Ranking nanobody variants against ThiS

The most distinctive residue at this site was a phenylalanine in a loop near the C terminus of the target, the thiamine biosynthesis protein ThiS from Thermodesulfobacteriota. The site also included an arginine in a helix and strands bearing both hydrophobic and acidic side chains. The binder was a 121-residue nanobody. All structures and effects on binding described here were computational calls, and none was measured.

Target sequence: MRITVNGQPETTTARTIDQLIFGKGLIPERLVVEHNRVVVPQAQWPDSQLQEDDVLELLSFVGGG

Starting nanobody, numbered sequentially rather than by an antibody scheme: EVQLVESGGRLVRTGGSLRLSCAASGDISRIHISGWFRQAPGKEREVVAEINLIGDTYWHADFVKGRFTISRDNAKNTVYLQMNSLKPEDTAVYYCAAAVLRPDGNLVDHWGQGTQVTVSS

The two are predicted to dock like this:
Amino acid sequence: MRITVNGQPETTTARTIDQLIFGKGLIPERLVVEHNRVVVPQAQWPDSQLQEDDVLELLSFVGGG
Amino acid sequence: EVQLVESGGRLVRTGGSLRLSCAASGDISRIHISGWFRQAPGKEREVVAEINLIGDTYWHADFVKGRFTISRDNAKNTVYLQMNSLKPEDTAVYYCAAAVLRPDGNLVDHWGQGTQVTVSS
């Protein structure tokens, strides 16, 4: 499945947002996920299906303070 | 370019309240997350609260939960931090920050100059 993450195309075997985040090894606390320009709360990630050509933005502060 | 200007920091008594403001200007359409950080003398900078400007979701650090609230005013491109029940340990320079996703896919943090909050006994 081809998707775009943070403006960069990638191929993934993940079927849900939860699987995508886990497969990337990201820390879910304070991570903001936008799925096709809609924020998806962490509680909904396991039920949020990915589709071909989906656009995701995975956002957090880099420095953290 | 994104520019952030904090204001509202001052001296207040323990138990008092204060509202900080962060006015954003420049290419603000690329700001998806804004936040407040603080740094007390001799300490590392720490995150206080964050807000997603697209979905109006927010997060607050446990040490301020129930006392501080992040919010925004879209018409003024301004993010606020309402601080209630202030304690001397809240004394710090408070910084506004924004996370910007660049076209190359990299995230970059932008910071304001800081505003001093001092809480007296």

That phenylalanine, target F61, lay among binder I33 in CDR1, F37 in the framework, E50 in CDR2, and A97, A99 and D109 in CDR3. Each mutant was compared with the parent, meaning the best design up to that point. All swaps were in the binder.

The first mutant combined S34F in CDR1 with D109L. S34 had only grazed target F61, while D109 lay against target F61 and V62 and hydrogen-bonded to the backbone of V62 and G63. Relative to the parent, the pair made the predicted interaction weaker. No reliable pose emerged. Added bulk or lost hydrogen bonds could have been responsible, and the starting design remained the parent.

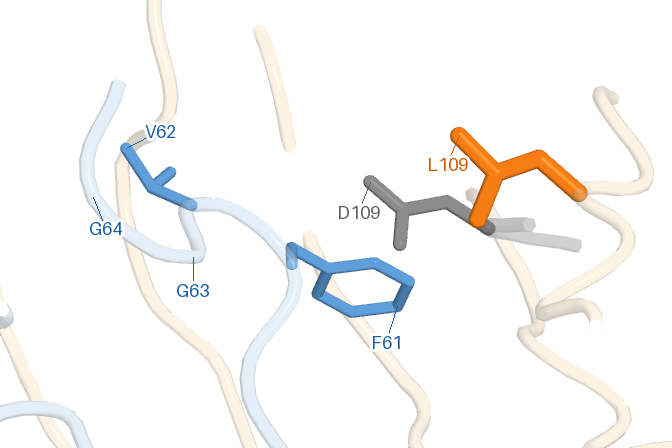
D109L is shown with target F61, V62, G63 and G64, with the old side chain gray, the new one orange and target residues blue. In every panel, a dashed line is a polar contact in that particular model; the text goes by what most predictions agree on, which may be fewer bonds.

L101V shortened a CDR3 leucine that touched target N6, E57 and L59. After the swap, the predicted affinity was about the same, so the parent stayed. Valine reached only target N6, while binder P103 picked up a backbone hydrogen bond to target Q8. Either that bond compensated, or the leucine's extra contacts had been worth little.

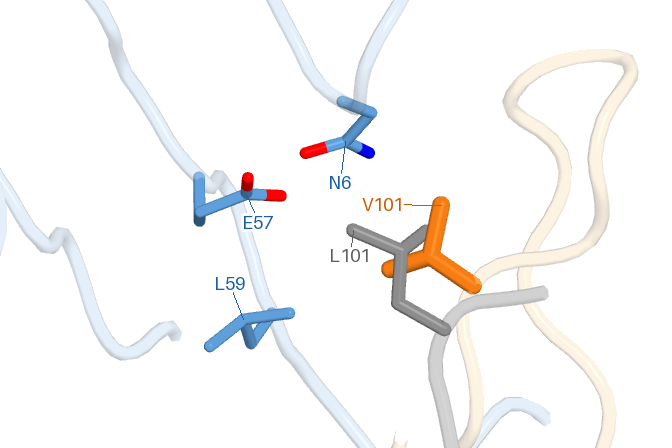
L101V is shown with target N6, E57 and L59.

E50Y replaced a glutamate that formed a salt bridge with target R30 and rested against both R30 and F61. Modeling suggested that the binder lost affinity. The mutant could not be placed with confidence, but a neutral tyrosine cannot form a salt bridge, which was a likely cost.

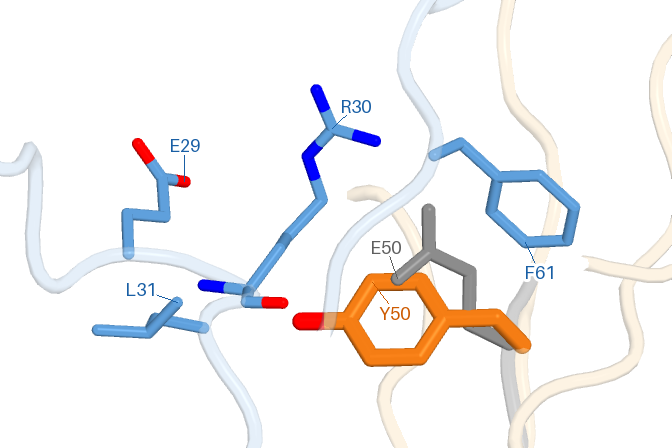
E50Y is laid onto the parent's pose near target E29, R30, L31 and F61.

W59K in CDR2 came together with L107H in CDR3. The tryptophan had leaned on target R30, and the leucine on target L59 and V62. Together the swaps weakened the modeled interaction and left the pose uncertain. A lysine beside an arginine invites repulsion, and histidine is a polar partner for aliphatic side chains, so either might have hurt.

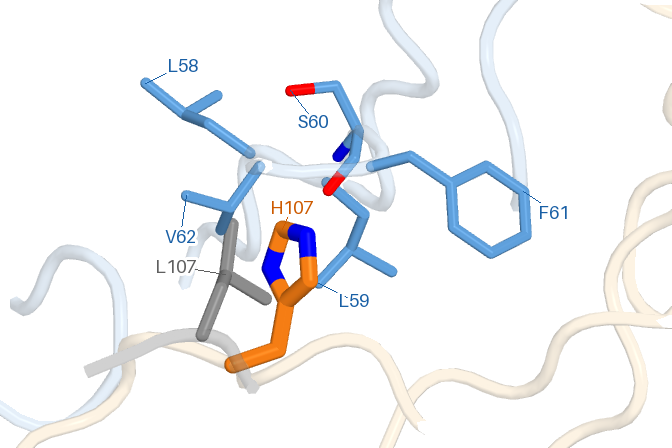
L107H is laid onto the parent's pose beside target residues L58 through V62.

A99L enlarged a CDR3 alanine whose only contact was target F61. After this swap, the predicted affinity was higher, and the mutant became the parent. Leucine kept F61 and also reached target L59 and S60, probably filling space that a methyl group had left open. Elsewhere, binder N52 moved from target V32 to V39, and binder P103 gained a backbone hydrogen bond to target Q8. Binder I33 and I54 lost touch with target S60 and V39, respectively.

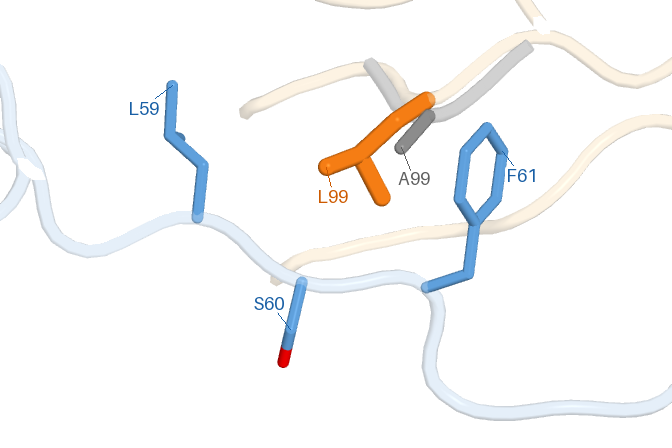
A99L is shown with target L59, S60 and F61.

The next mutant paired E50H with D109E. E50 had bridged to target R30 and touched F61, and D109 still held target F61, V62 and the backbone of V62 and G63. Modeling suggested a large loss of affinity, with no dependable pose. Losing the salt bridge was a plausible cause, although the longer acid at 109 might also have fitted poorly.

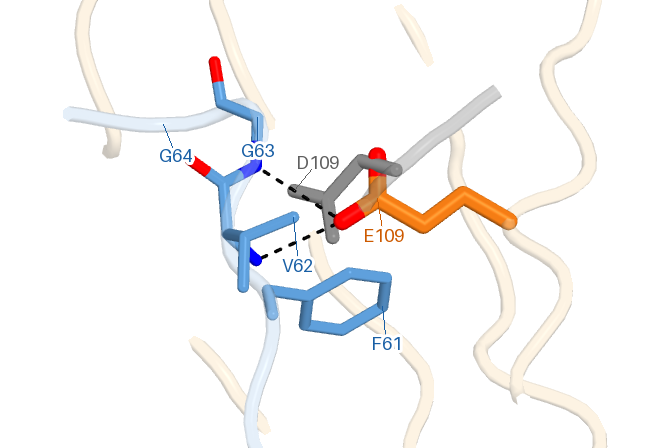
D109E is shown with target F61, V62, G63 and G64.

D109Y alone put an aromatic ring in place of that same aspartate, which lay along target F61 to G63. Relative to the parent, it made the predicted interaction weaker. There was no trustworthy structure to inspect, but tyrosine may have been too large for the space beside the target's tail.

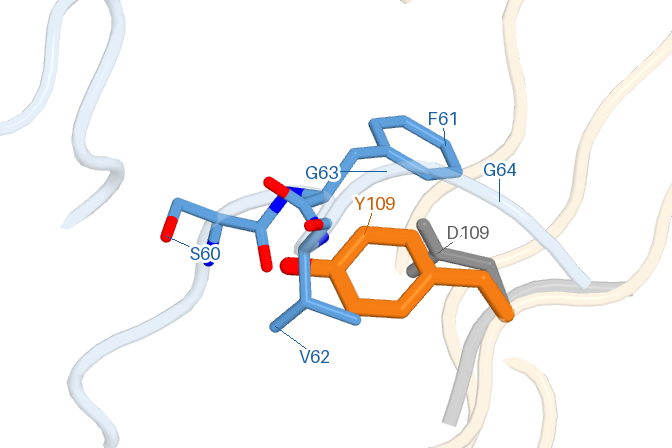
D109Y is laid onto the parent's pose beside target residues S60 through G64.

E50M exchanged the glutamate contacting target R30 and F61 for an uncharged side chain of similar length. Afterward, the computed affinity was far lower, and the binder had no well-defined placement. Methionine should be a reasonable neighbor for phenylalanine, so this single swap pointed to the charge pairing with target R30 as the glutamate's main contribution.

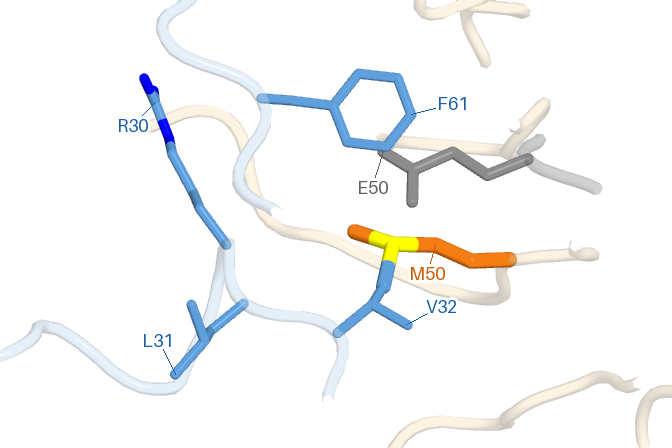
E50M is shown with target R30, L31, V32 and F61.

L99R and L107K changed two CDR3 leucines at once. L99 had covered target L59, S60 and F61, and L107 had touched target L59. Modeling suggested that the binder lost affinity. The new contacts could not be determined, but pressing charged groups onto a largely hydrophobic patch would be expected to cost them water with little in return.

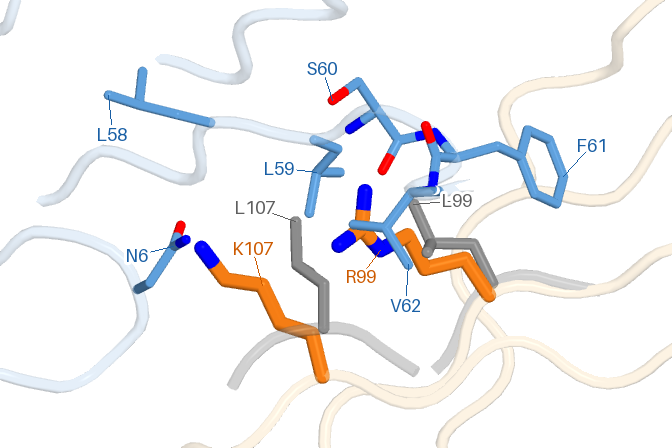
L99R and L107K are laid onto the parent's pose near target N6 and L58 through V62.

E50K was combined with D104E in CDR3. E50 had paired with target R30 and touched F61, whereas D104 only brushed target Q8. The two swaps made the predicted interaction far weaker than the parent's, and no convincing pose was found. A positive charge facing target R30 was the likelier culprit, though D104E was not tested alone.

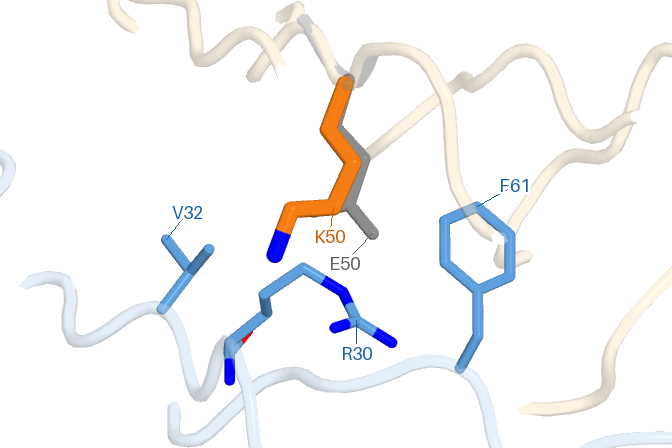
E50K is laid onto the parent's pose near target R30, V32 and F61.

Another mutant carried I33S and E50Q. The isoleucine had sat against target V32, L59 and F61, and the glutamate against target R30 and F61. After these swaps, the predicted affinity was far lower and the pose unresolved. Glutamine keeps glutamate's shape without its charge, and serine gives up most of isoleucine's hydrophobic surface, so both could have contributed.

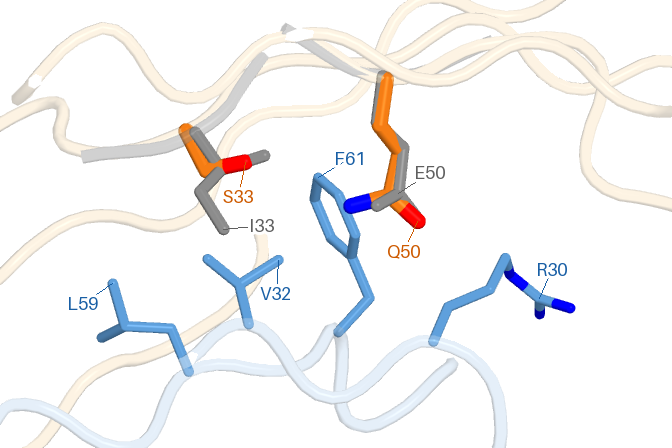
I33S and E50Q are laid onto the parent's pose near target R30, V32, L59 and F61.

P103L replaced a CDR3 proline that made a backbone hydrogen bond to target Q8. Modeling suggested that the binder roughly retained its affinity, and the swap was not carried forward. Leucine made no consistent contact with the target, which implied that this bond at the rim mattered little.

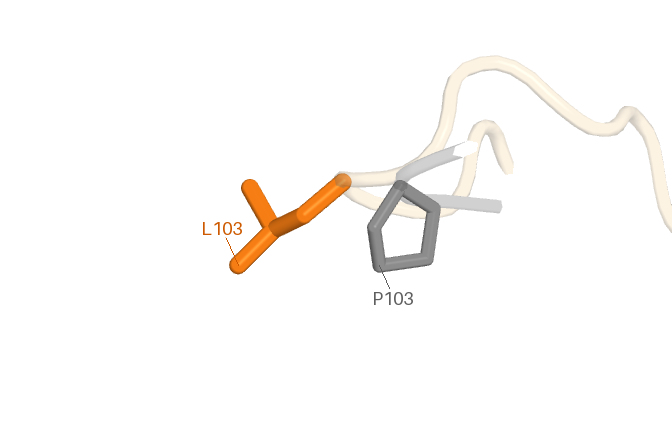
P103L is shown with no target residue close enough to be drawn.

H32V in CDR1 was paired with L101Y in CDR3. The histidine had hydrogen-bonded to target E57 and touched L59, while the leucine contacted target N6 and E57. Relative to the parent, the pair made the predicted interaction stronger, and both swaps joined A99L in the new parent. The pose shifted. Binder V32 met the target's own V32, and binder Y101 lay against target E34 and L59, with a hydrogen bond to E34.

In that pose, binder N52 hydrogen-bonded to the backbone of target E29 and L31, and binder E50 added packing against target R30. Binder I33, V47 and N52 gave up contacts with target L59, R30 and V39, respectively. Tyrosine plausibly suited this mixed surface by offering a ring to the leucine and a hydroxyl to the acid, but its share could not be separated from that of H32V.

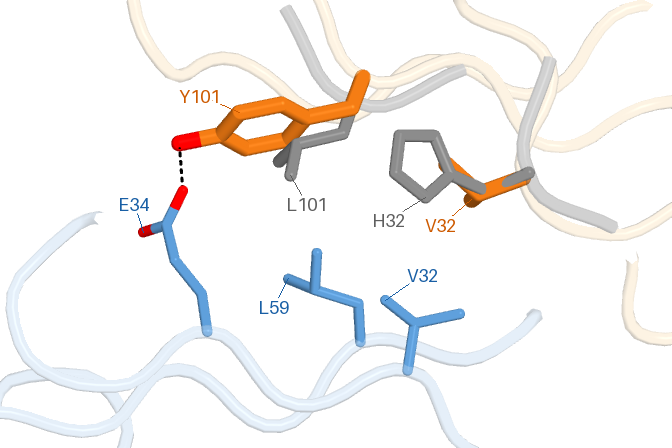
H32V and L101Y are shown with target V32, E34 and L59, with the old binder laid onto the new pose.

E50L and L99V came next. E50 still engaged target R30 and F61, and L99 now touched target S60 and F61. After the swaps, the computed affinity was far lower, with no reliable pose. This fitted the other losses seen without an acid at 50, and the shorter valine may also have covered less of the target loop.

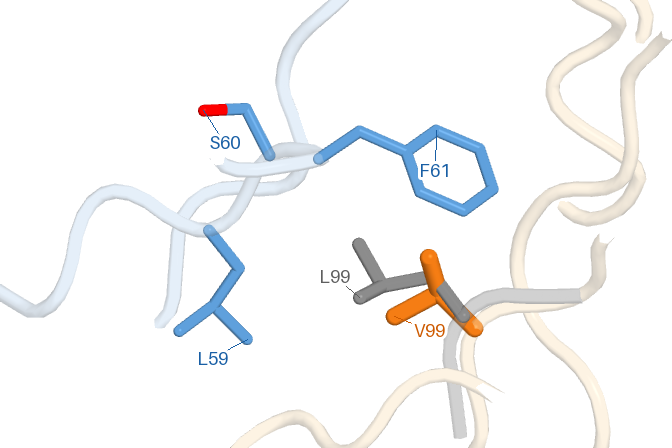
L99V is laid onto the parent's pose near target L59, S60 and F61.

N52I in CDR2 was combined with L99K. The asparagine had bonded to the backbone of target E29 and L31, and the leucine had rested on target S60 and F61. Modeling suggested that the binder lost a great deal of affinity. Its placement was uncertain, but isoleucine's side chain cannot form hydrogen bonds and lysine would bring a charge into a hydrophobic contact, so either could explain the drop.

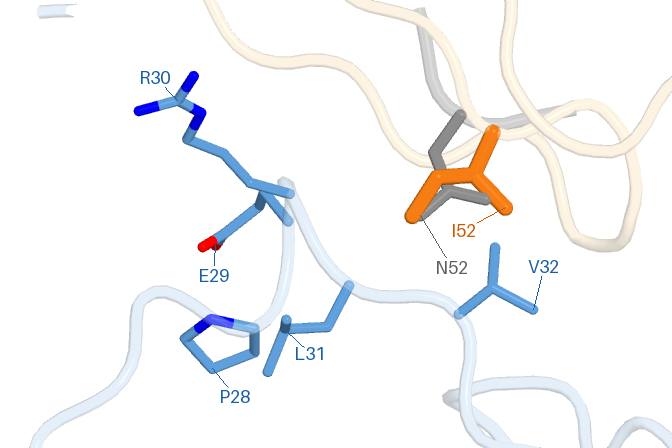
N52I is shown with target residues P28 through V32.

S34A and D109A put alanine at two positions that, in this parent, only skimmed target F61. The pair made the predicted interaction stronger and was kept. A109 now sat against F61, while A34 still hardly reached it. The aspartate had already lost its hydrogen bonds to the target, so a small nonpolar group may have suited the ring better than an unpaired charge. The contact change was modest, however, and neither swap was tested alone.

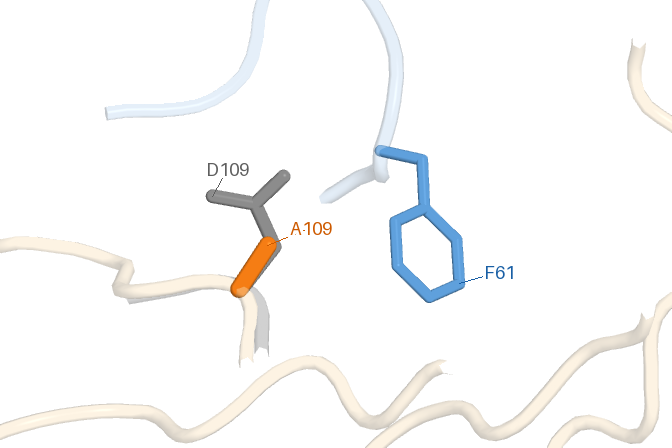
D109A is shown with target F61.

That mutant was the best design overall. It carried H32V, S34A, A99L, L101Y and D109A, had a confidently modeled interface, and ranked far above the start in predicted binding.

Final sequence: EVQLVESGGRLVRTGGSLRLSCAASGDISRIVIAGWFRQAPGKEREVVAEINLIGDTYWHADFVKGRFTISRDNAKNTVYLQMNSLKPEDTAVYYCAALVYRPDGNLVAHWGQGTQVTVSS

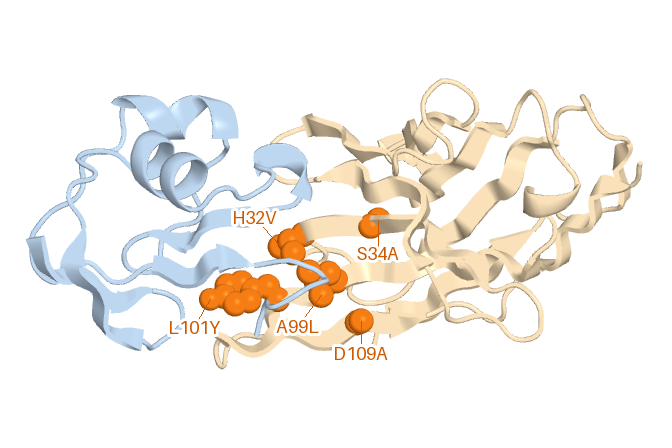
The whole final complex is shown with the target pale blue, the binder pale orange and the side chains that differ from the start as orange spheres.

Taken together, the predictions favored a binder that enclosed target F61 in mostly nonpolar side chains and offered target R30 an acid. Binder I33, F37, A97, L99 and A109 supplied the enclosure, with leucine preferred to alanine at 99. Binder E50 supplied the salt bridge, while W59 lay against the same arginine. Every mutant lacking that glutamate fared worse.

Around this core, the favored design used binder N52 to hydrogen-bond to the target backbone, and binder V32, I54, Y101 and L107 to cover the target's strands, with the tyrosine also bonding to target E34. Binder position 103 tolerated leucine. The predictions argued against a neutral or positive residue at 50 and a bulky one at 109. With less certainty, because those swaps came in pairs, they also argued against bulk at 34 and positive charges at binder positions 59, 99 and 107.